Designing a minibinder against TATA-box-binding protein

A phenylalanine on a loop, its ring offered at the edge of a broad beta sheet, is the landmark of this site on the TATA-box-binding protein of flowering plants (Mesangiospermae). The binder has 65 residues and two helices. All structures and effects on binding described here come from structure prediction, and none has been measured at the bench.

Target sequence: MNIVSTVNLDCKLDLKAIALQARNAEYNPKRFAAVIMRIREPKTTALIFASGKMVCTGAKSEQQSKLAARKYARIIQKLGFPAKFKDFKIQNIVASCDVKFPIRLEGLAYSHGAFSSYEPELFPGLIYRMRQPKIVLLIFVSGKIVLTGAKVREETYTAFENIYPVLTEFRKVQQ

Starting binder: MTREEELKIFLKFYKKKRKYYYKLYQKIKNSPGGDEDKLFKVAVAFINMDSVLDFIYWDFYLDED

A model of the two together, with the target as the first chain:
């Protein structure tokens, strides 16, 4: 599981000053208009913008994402900025599972064409765009699956429950 | 298709997606009026895409022994 979250520190930031004072910060404004900062616990990466908006990625749970974001905010406060912690939001939950059987992706794509894109010369997985919940599933021949687009865990669980009978129907029988 | 062939196709797709977001970021950054809200939204979209593809790379193709 990988969590992407955002928060507004609600103050303008001097990114040059942050990069000079913080040990764990990278800033190359010619390439990217944000400071890239990392912490080890929770092991995460933050992108911090001059507007005070921040992206946090790499956390293994929603709670750890919020904890990491708070730690970044505290680092910014210690550097002398009046950082707040406004509008924290889980933007995306990325999850995976393995059904442990191979899948006939061509058959699945043909049967579920309204939801499916499968062009193995361009991308090896089938892209399944589920409408309820609104989740994108990346389905591989191996039976490994990525679910993305959830903002709450229940959407991920429901999407998997909805797709599992379909995966079973198109199980590849070994010969 | 072999696992090696799948990995080659996957890596080509991943590289193309990273180039796409880099070019999109540069276009917005270089636009008259420089819209920081749009730059932030592009950064979030890139991180969402990158987290998915990096997860597939490490978990599906770089199996741990």
């Amino acid at each position: 599981m990988n969590i992407v979250s955002t928060v507004n520190l609600d103050c303008k930031l001097d990114l040059k000053a942050i990069a000079l004072q913080a040990r764990n910060a990278e800033y190359n404004p010619k390439r990217f208009a944000a400071v890239i900062m990392r912490i080890r616990e929770p092991k995460t990466t933050a992108l911090i913008f001059a507007s005070g908006k921040m992206v946090c990625t790499g956390a293994k749970s929603e709670q750890q994402s919020k904890l990491a974001a708070r730690k970044y905010a505290r680092i910014i406060q210690k550097l002398g900025f009046p950082a707040k912690f406004k509008d924290f939001k889980i933007q995306n939950i990325v999850a995976s599972c393995d059904v442990k059987f191979p899948i006939r992706l061509e058959g699945l794509a043909y049967s579920h064409g309204a939801f499916s894109s499968y062009e193995p010369e361009l991308f090896p997985g089938l892209i399944y765009r589920m409408r309820q919940p609104k989740i994108v599933l990346l389905i591989f021949v191996s039976g490994k699956i990525v679910l993305t687009g959830a903002k709450v865990r229940e959407e991920t669980y429901t999407a998997f429950e909805n797709i599992y009978p379909v995966l079973t129907e198109f199980r590849k029988v070994q010969q | 298709m072999t696992r090696e062939e799948e990995l080659k196709i996957f890596l080509k797709f991943y590289k193309k997606k990273r180039k796409y977001y880099y070019k999109l970021y540069q276009k917005i950054k270089n636009s008259p009026g420089g819209d920081e809200d749009k730059l932030f939204k592009v950064a979030v979209a890139f991180i969402n895409m990158d987290s998915v593809l990096d997860f597939i790379y490490w978990d599906f193709y770089l199996d741990e022994d």

That phenylalanine is target F123. Helix 1 of the binder runs from its loop to another carrying target F32, while helix 2 lies across the sheet, over target F49, V94 and F140. Each trial makes one mutation in the current lead, initially the starting binder, and is judged against it.

1. S to L at position 51, in helix 2, leaves the prediction about level. The serine only grazes target N2, V4, T57 and V94. Leucine settles against N2 and V94, and binder N48 and E36 pick up polar contacts, but binder I47 comes away from target V4 and T57. The changes may cancel, and serine stays.

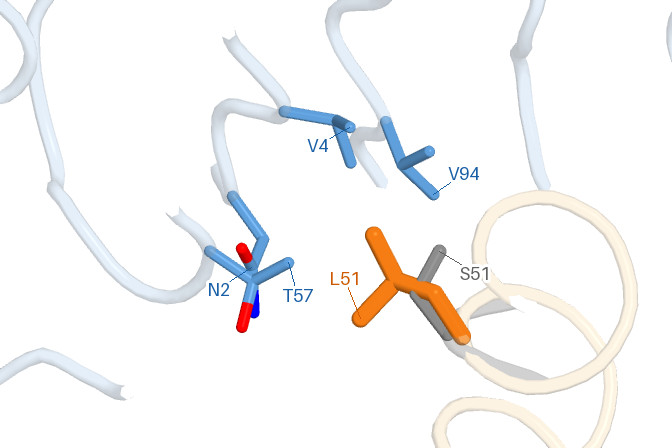
S to L at position 51 near target N2, V4, T57 and V94, with the old side chain gray, the new one orange and target residues blue. Only one of the repeated predictions is pictured each time, with dashes for its possible hydrogen bonds; a bond that most other predictions lack is treated as absent in the text.

2. F to H at position 13, in helix 1, makes little predicted difference. Either ring rests against target F123, which suggests that a smaller, more polar ring can serve here. The current lead keeps phenylalanine.

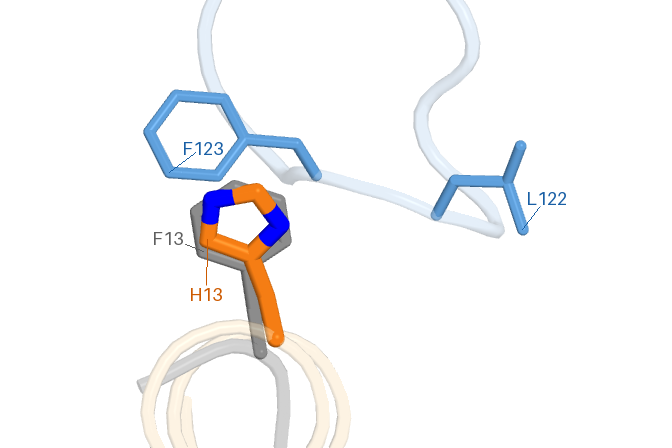
F to H at position 13, beside target L122 and F123.

3. E to Y at position 6, early in helix 1, comes out far behind in the prediction and is dropped. The glutamate lies against target P124, whereas the tyrosine variant cannot be placed on the target with confidence. Added bulk or lost charge could be responsible.

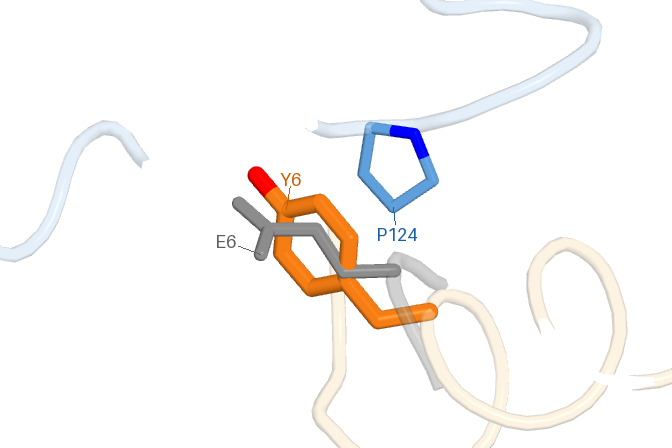
E to Y at position 6, beside target P124.

4. F to L at position 10, a turn further along, is strongly disfavored by the calculation. The phenylalanine nestles against target F123 and P124, and with leucine no reliable complex emerges. A flat aromatic face probably suits those rings better than a branched side chain does, and it is retained.

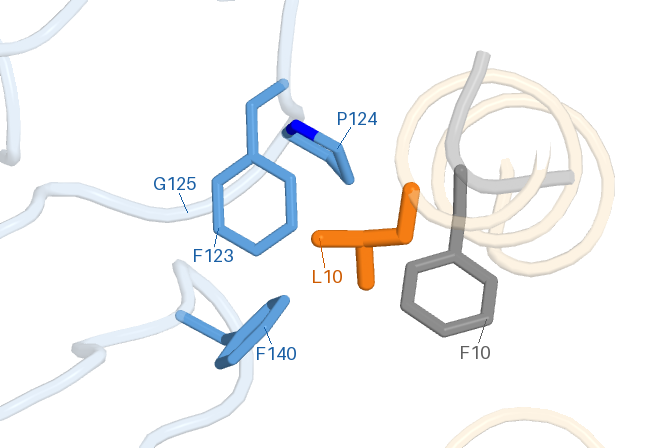
F to L at position 10, with the variant laid onto the earlier design's pose near target F123, P124, G125 and F140.

5. K to V at position 29, late in helix 1, brings neither a predicted gain nor a loss. Lysine hydrogen bonds to the backbone of target P29 and K30, while valine makes no lasting contact. Those bonds may be worth little in competition with water. Lysine remains.

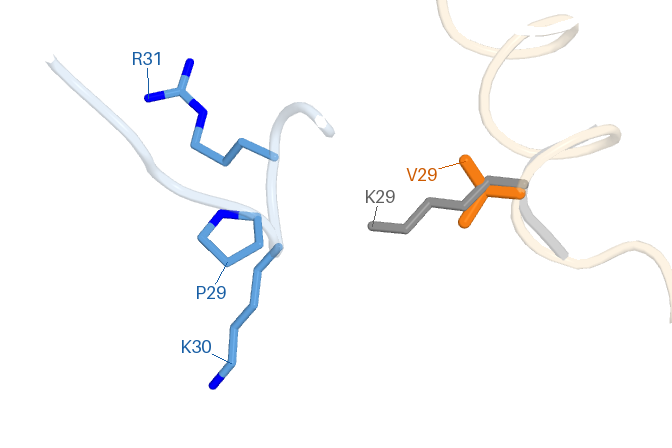
K to V at position 29, by target P29, K30 and R31.

6. V to I at position 52, in helix 2, is expected to give a weaker binder and is not kept. Valine sits on target V94 and T148, but with isoleucine the binder's placement becomes uncertain. The sheet may leave no room for the extra carbon.

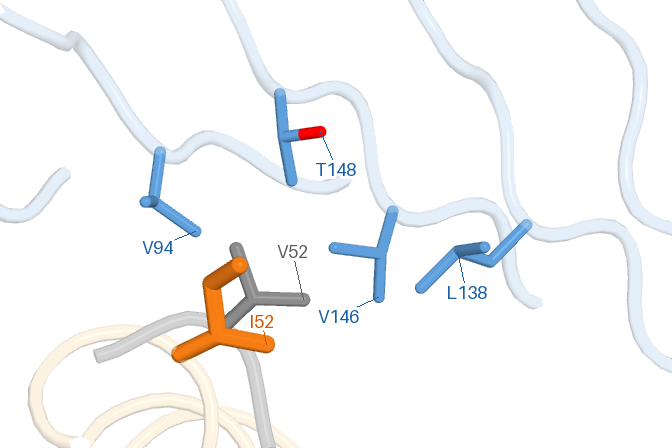
V to I at position 52, over target V94, L138, V146 and T148.

7. N to K at position 48, mid-helix 2, is a predicted loss. Asparagine leans on target N92, and the lysine variant has no dependable pose to inspect. A long, positive side chain may be unwelcome on this lysine-fringed surface, and asparagine stays.

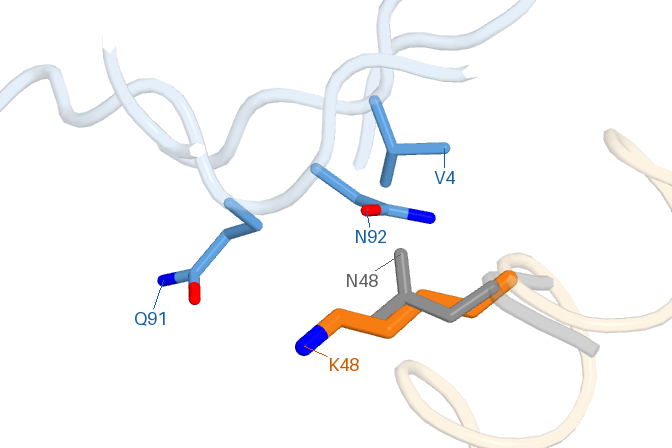
N to K at position 48, near target V4, Q91 and N92.

8. F to V at position 60, late in helix 2, comes out ahead in the prediction and enters the current lead. Valine holds on to target F140 and K144 but gives up I145 and V146. Elsewhere, binder I56 reaches target F123, and binder S51 and D59 form hydrogen bonds to target N2 and S96, respectively. The smaller residue plausibly lets the helix seat better.

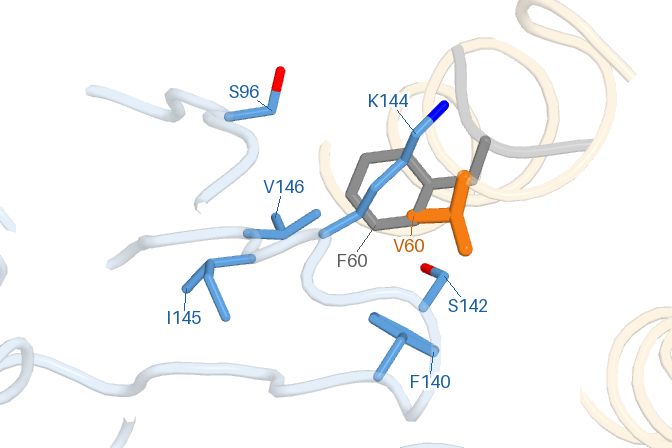
F to V at position 60, among target S96, F140, K144, I145 and V146.

9. E to V at position 6 produces a large predicted loss and is discarded. Glutamate's contact with target P124 again gives way to an uncertain complex. Since both valine and tyrosine fare badly, bulk alone is an unlikely cause, and glutamate's charge or its fit to the start of a helix may matter.

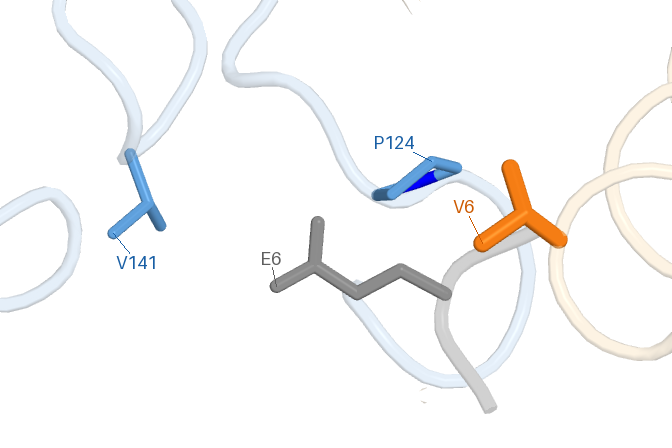
E to V at position 6, near target P124 and V141.

10. D to E at position 59, in helix 2, is roughly neutral in the calculation. Glutamate keeps the backbone hydrogen bond to target K144 but touches S96 without bonding to it. Binder S51 switches its hydrogen bond from target N2 to T57, and binder I56 trades target F123 for L138. This looks like an even exchange, and aspartate is retained.

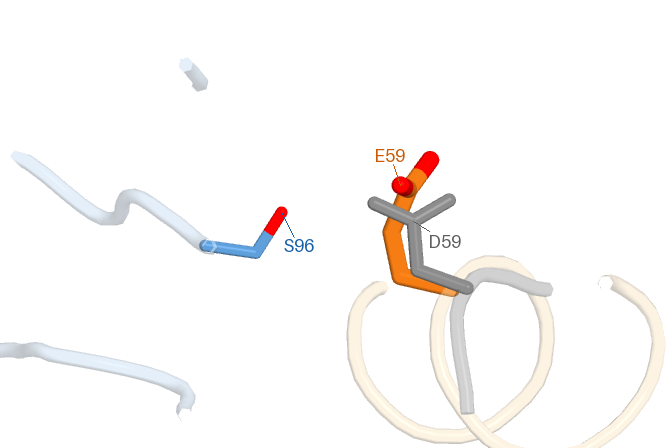
D to E at position 59, beside target S96.

11. E to R at position 36, early in helix 2, leaves predicted binding about the same. Glutamate hydrogen bonds to the side chain and backbone of the target's S51, while arginine merely brushes target A50. This edge appears to tolerate even a charge reversal. The current lead is unchanged.

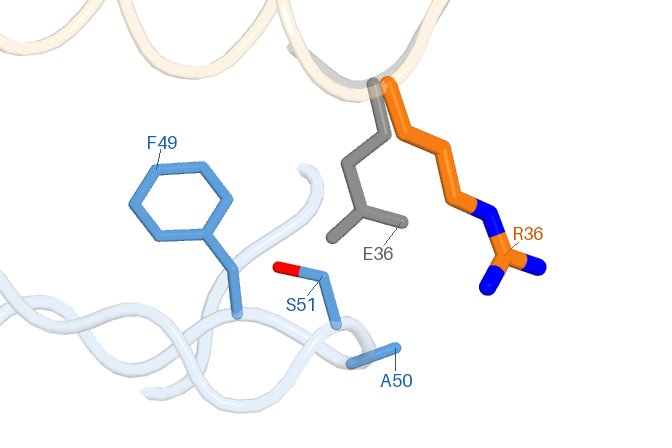
E to R at position 36, by target F49, A50 and S51.

12. Y to E at position 22, in helix 1, is strongly favored by the calculation and is carried forward. Tyrosine only skims target R31, and glutamate has no persistent partner. Farther away, binder E36 now meets target F49, and binder Y61 meets target P124. Negative charge may suit the nearby target K30 and R31, but the contacts do not explain so large a gain.

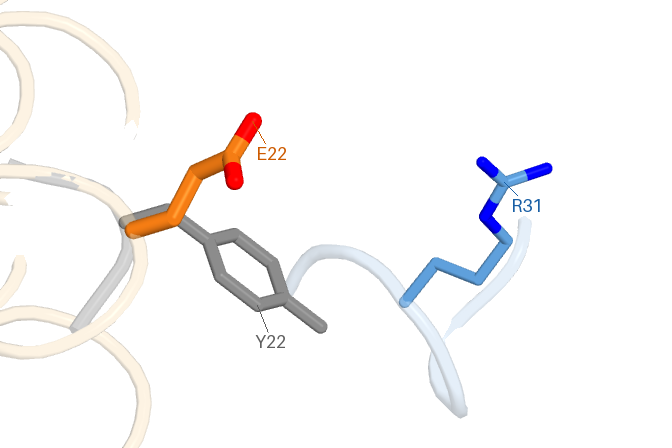
Y to E at position 22, near target R31.

13. I to A at position 56, in helix 2, is expected to make a much weaker binder. Isoleucine bridges target F123 and F140, whereas alanine scarcely reaches F140 and V146. The shorter side chain probably leaves a hydrophobic gap that shifting contacts elsewhere cannot offset. Isoleucine stays.

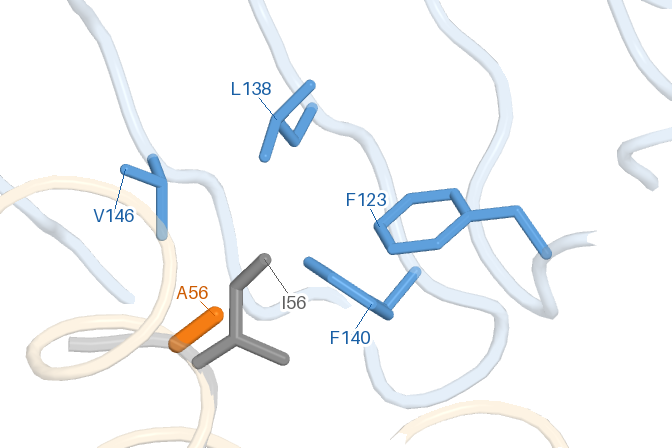
I to A at position 56, among target F123, L138, F140 and V146.

14. S to A at position 51 falls far behind in the prediction and is rejected. In the current lead this serine hydrogen bonds to target N2, while alanine lacks the hydroxyl and only glances off N2 and V94. Losing the bond is the likely cost. Leucine was tolerated earlier, but it added packing and replaced a serine that had not yet formed this bond.

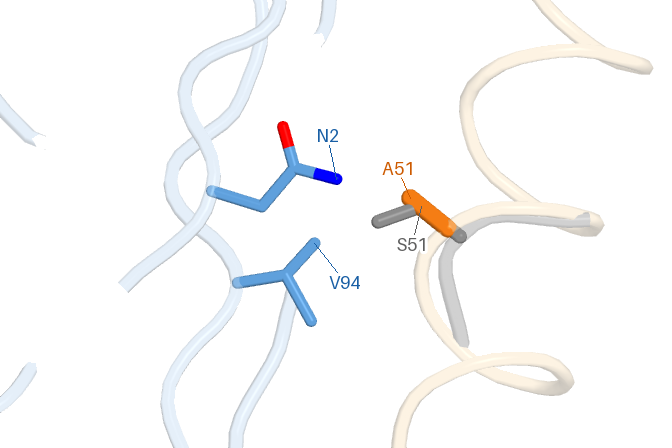
S to A at position 51, beside target N2 and V94.

15. F to T at position 55, in helix 2, yields a predicted gain and joins the current lead. Phenylalanine spreads over target M1, N2, V94, S96 and V146, while threonine keeps only V94 and V146. Neighboring binder I56 now reaches V146 too, although binder E36, N48 and Y61 shed contacts. Removing the ring may let this stretch lie closer to the sheet.

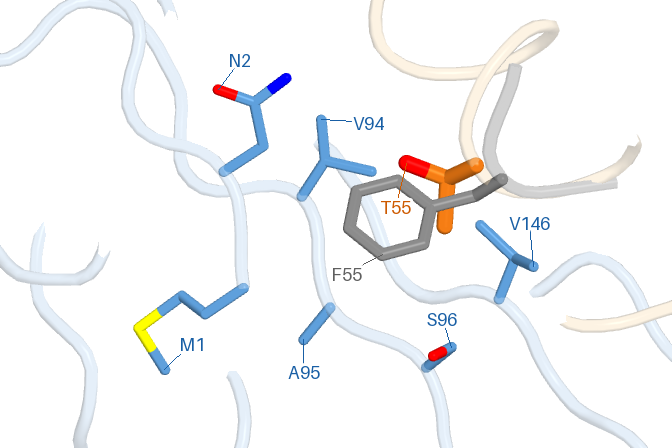
F to T at position 55, over target M1, N2, V94, S96 and V146.

16. Y to M at position 25, in helix 1, comes out about even in the prediction. Methionine preserves the contact with target F32 but loses tyrosine's hydrogen bond to the target A33 backbone, and binder K29 loses its bond to target K30. Covering F32 may be enough here. Tyrosine is kept.

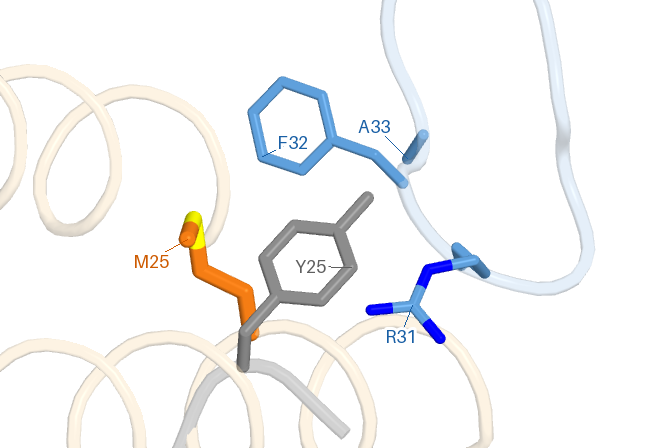
Y to M at position 25, by target R31, F32 and A33.

17. Y to F at position 61, at the end of helix 2, is neither favored nor disfavored by the calculation. Both rings lie against target F140, and phenylalanine adds P124, but binder D59 loses its backbone hydrogen bond to target K144. The hydroxyl seems dispensable, though the mutation is not adopted.

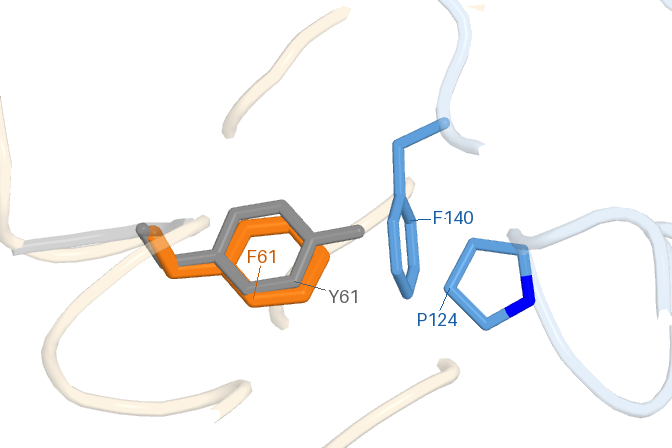
Y to F at position 61, beside target P124 and F140.

The best design overall combines Y to E at position 22, F to T at position 55 and F to V at position 60. It comes out far ahead of the starting binder in the prediction, with a confidently modelled interface.

Final binder: MTREEELKIFLKFYKKKRKYYEKLYQKIKNSPGGDEDKLFKVAVAFINMDSVLDTIYWDVYLDED

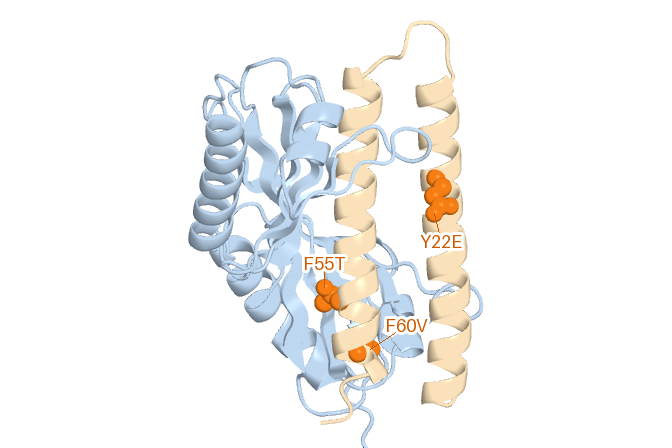
The whole final complex, with the target pale blue, the binder pale orange and the side chains that differ from the start shown as orange spheres.

On this target, the predictions favor a close hydrophobic fit around F123, P124 and F140, supplied by an aromatic ring at binder position 10 and a substantial aliphatic side chain at 56, with glutamate alongside at 6. Across the sheet they favor compact binder residues: asparagine at 48, a hydrogen-bonding serine at 51, valine at 52 and 60, and threonine at 55. Binder F40 and I47 cover the sheet's other half, though neither is tested by mutation. Glutamate is preferred to tyrosine at 22, near the target's basic loop, while positions 13, 25, 29, 36, 59 and 61 tolerate the substitutions tried. The calculations argue against phenylalanine at 55 or 60, extra bulk at 52, lysine at 48, leucine at 10, tyrosine or valine at 6, and trimming 51 or 56 to alanine.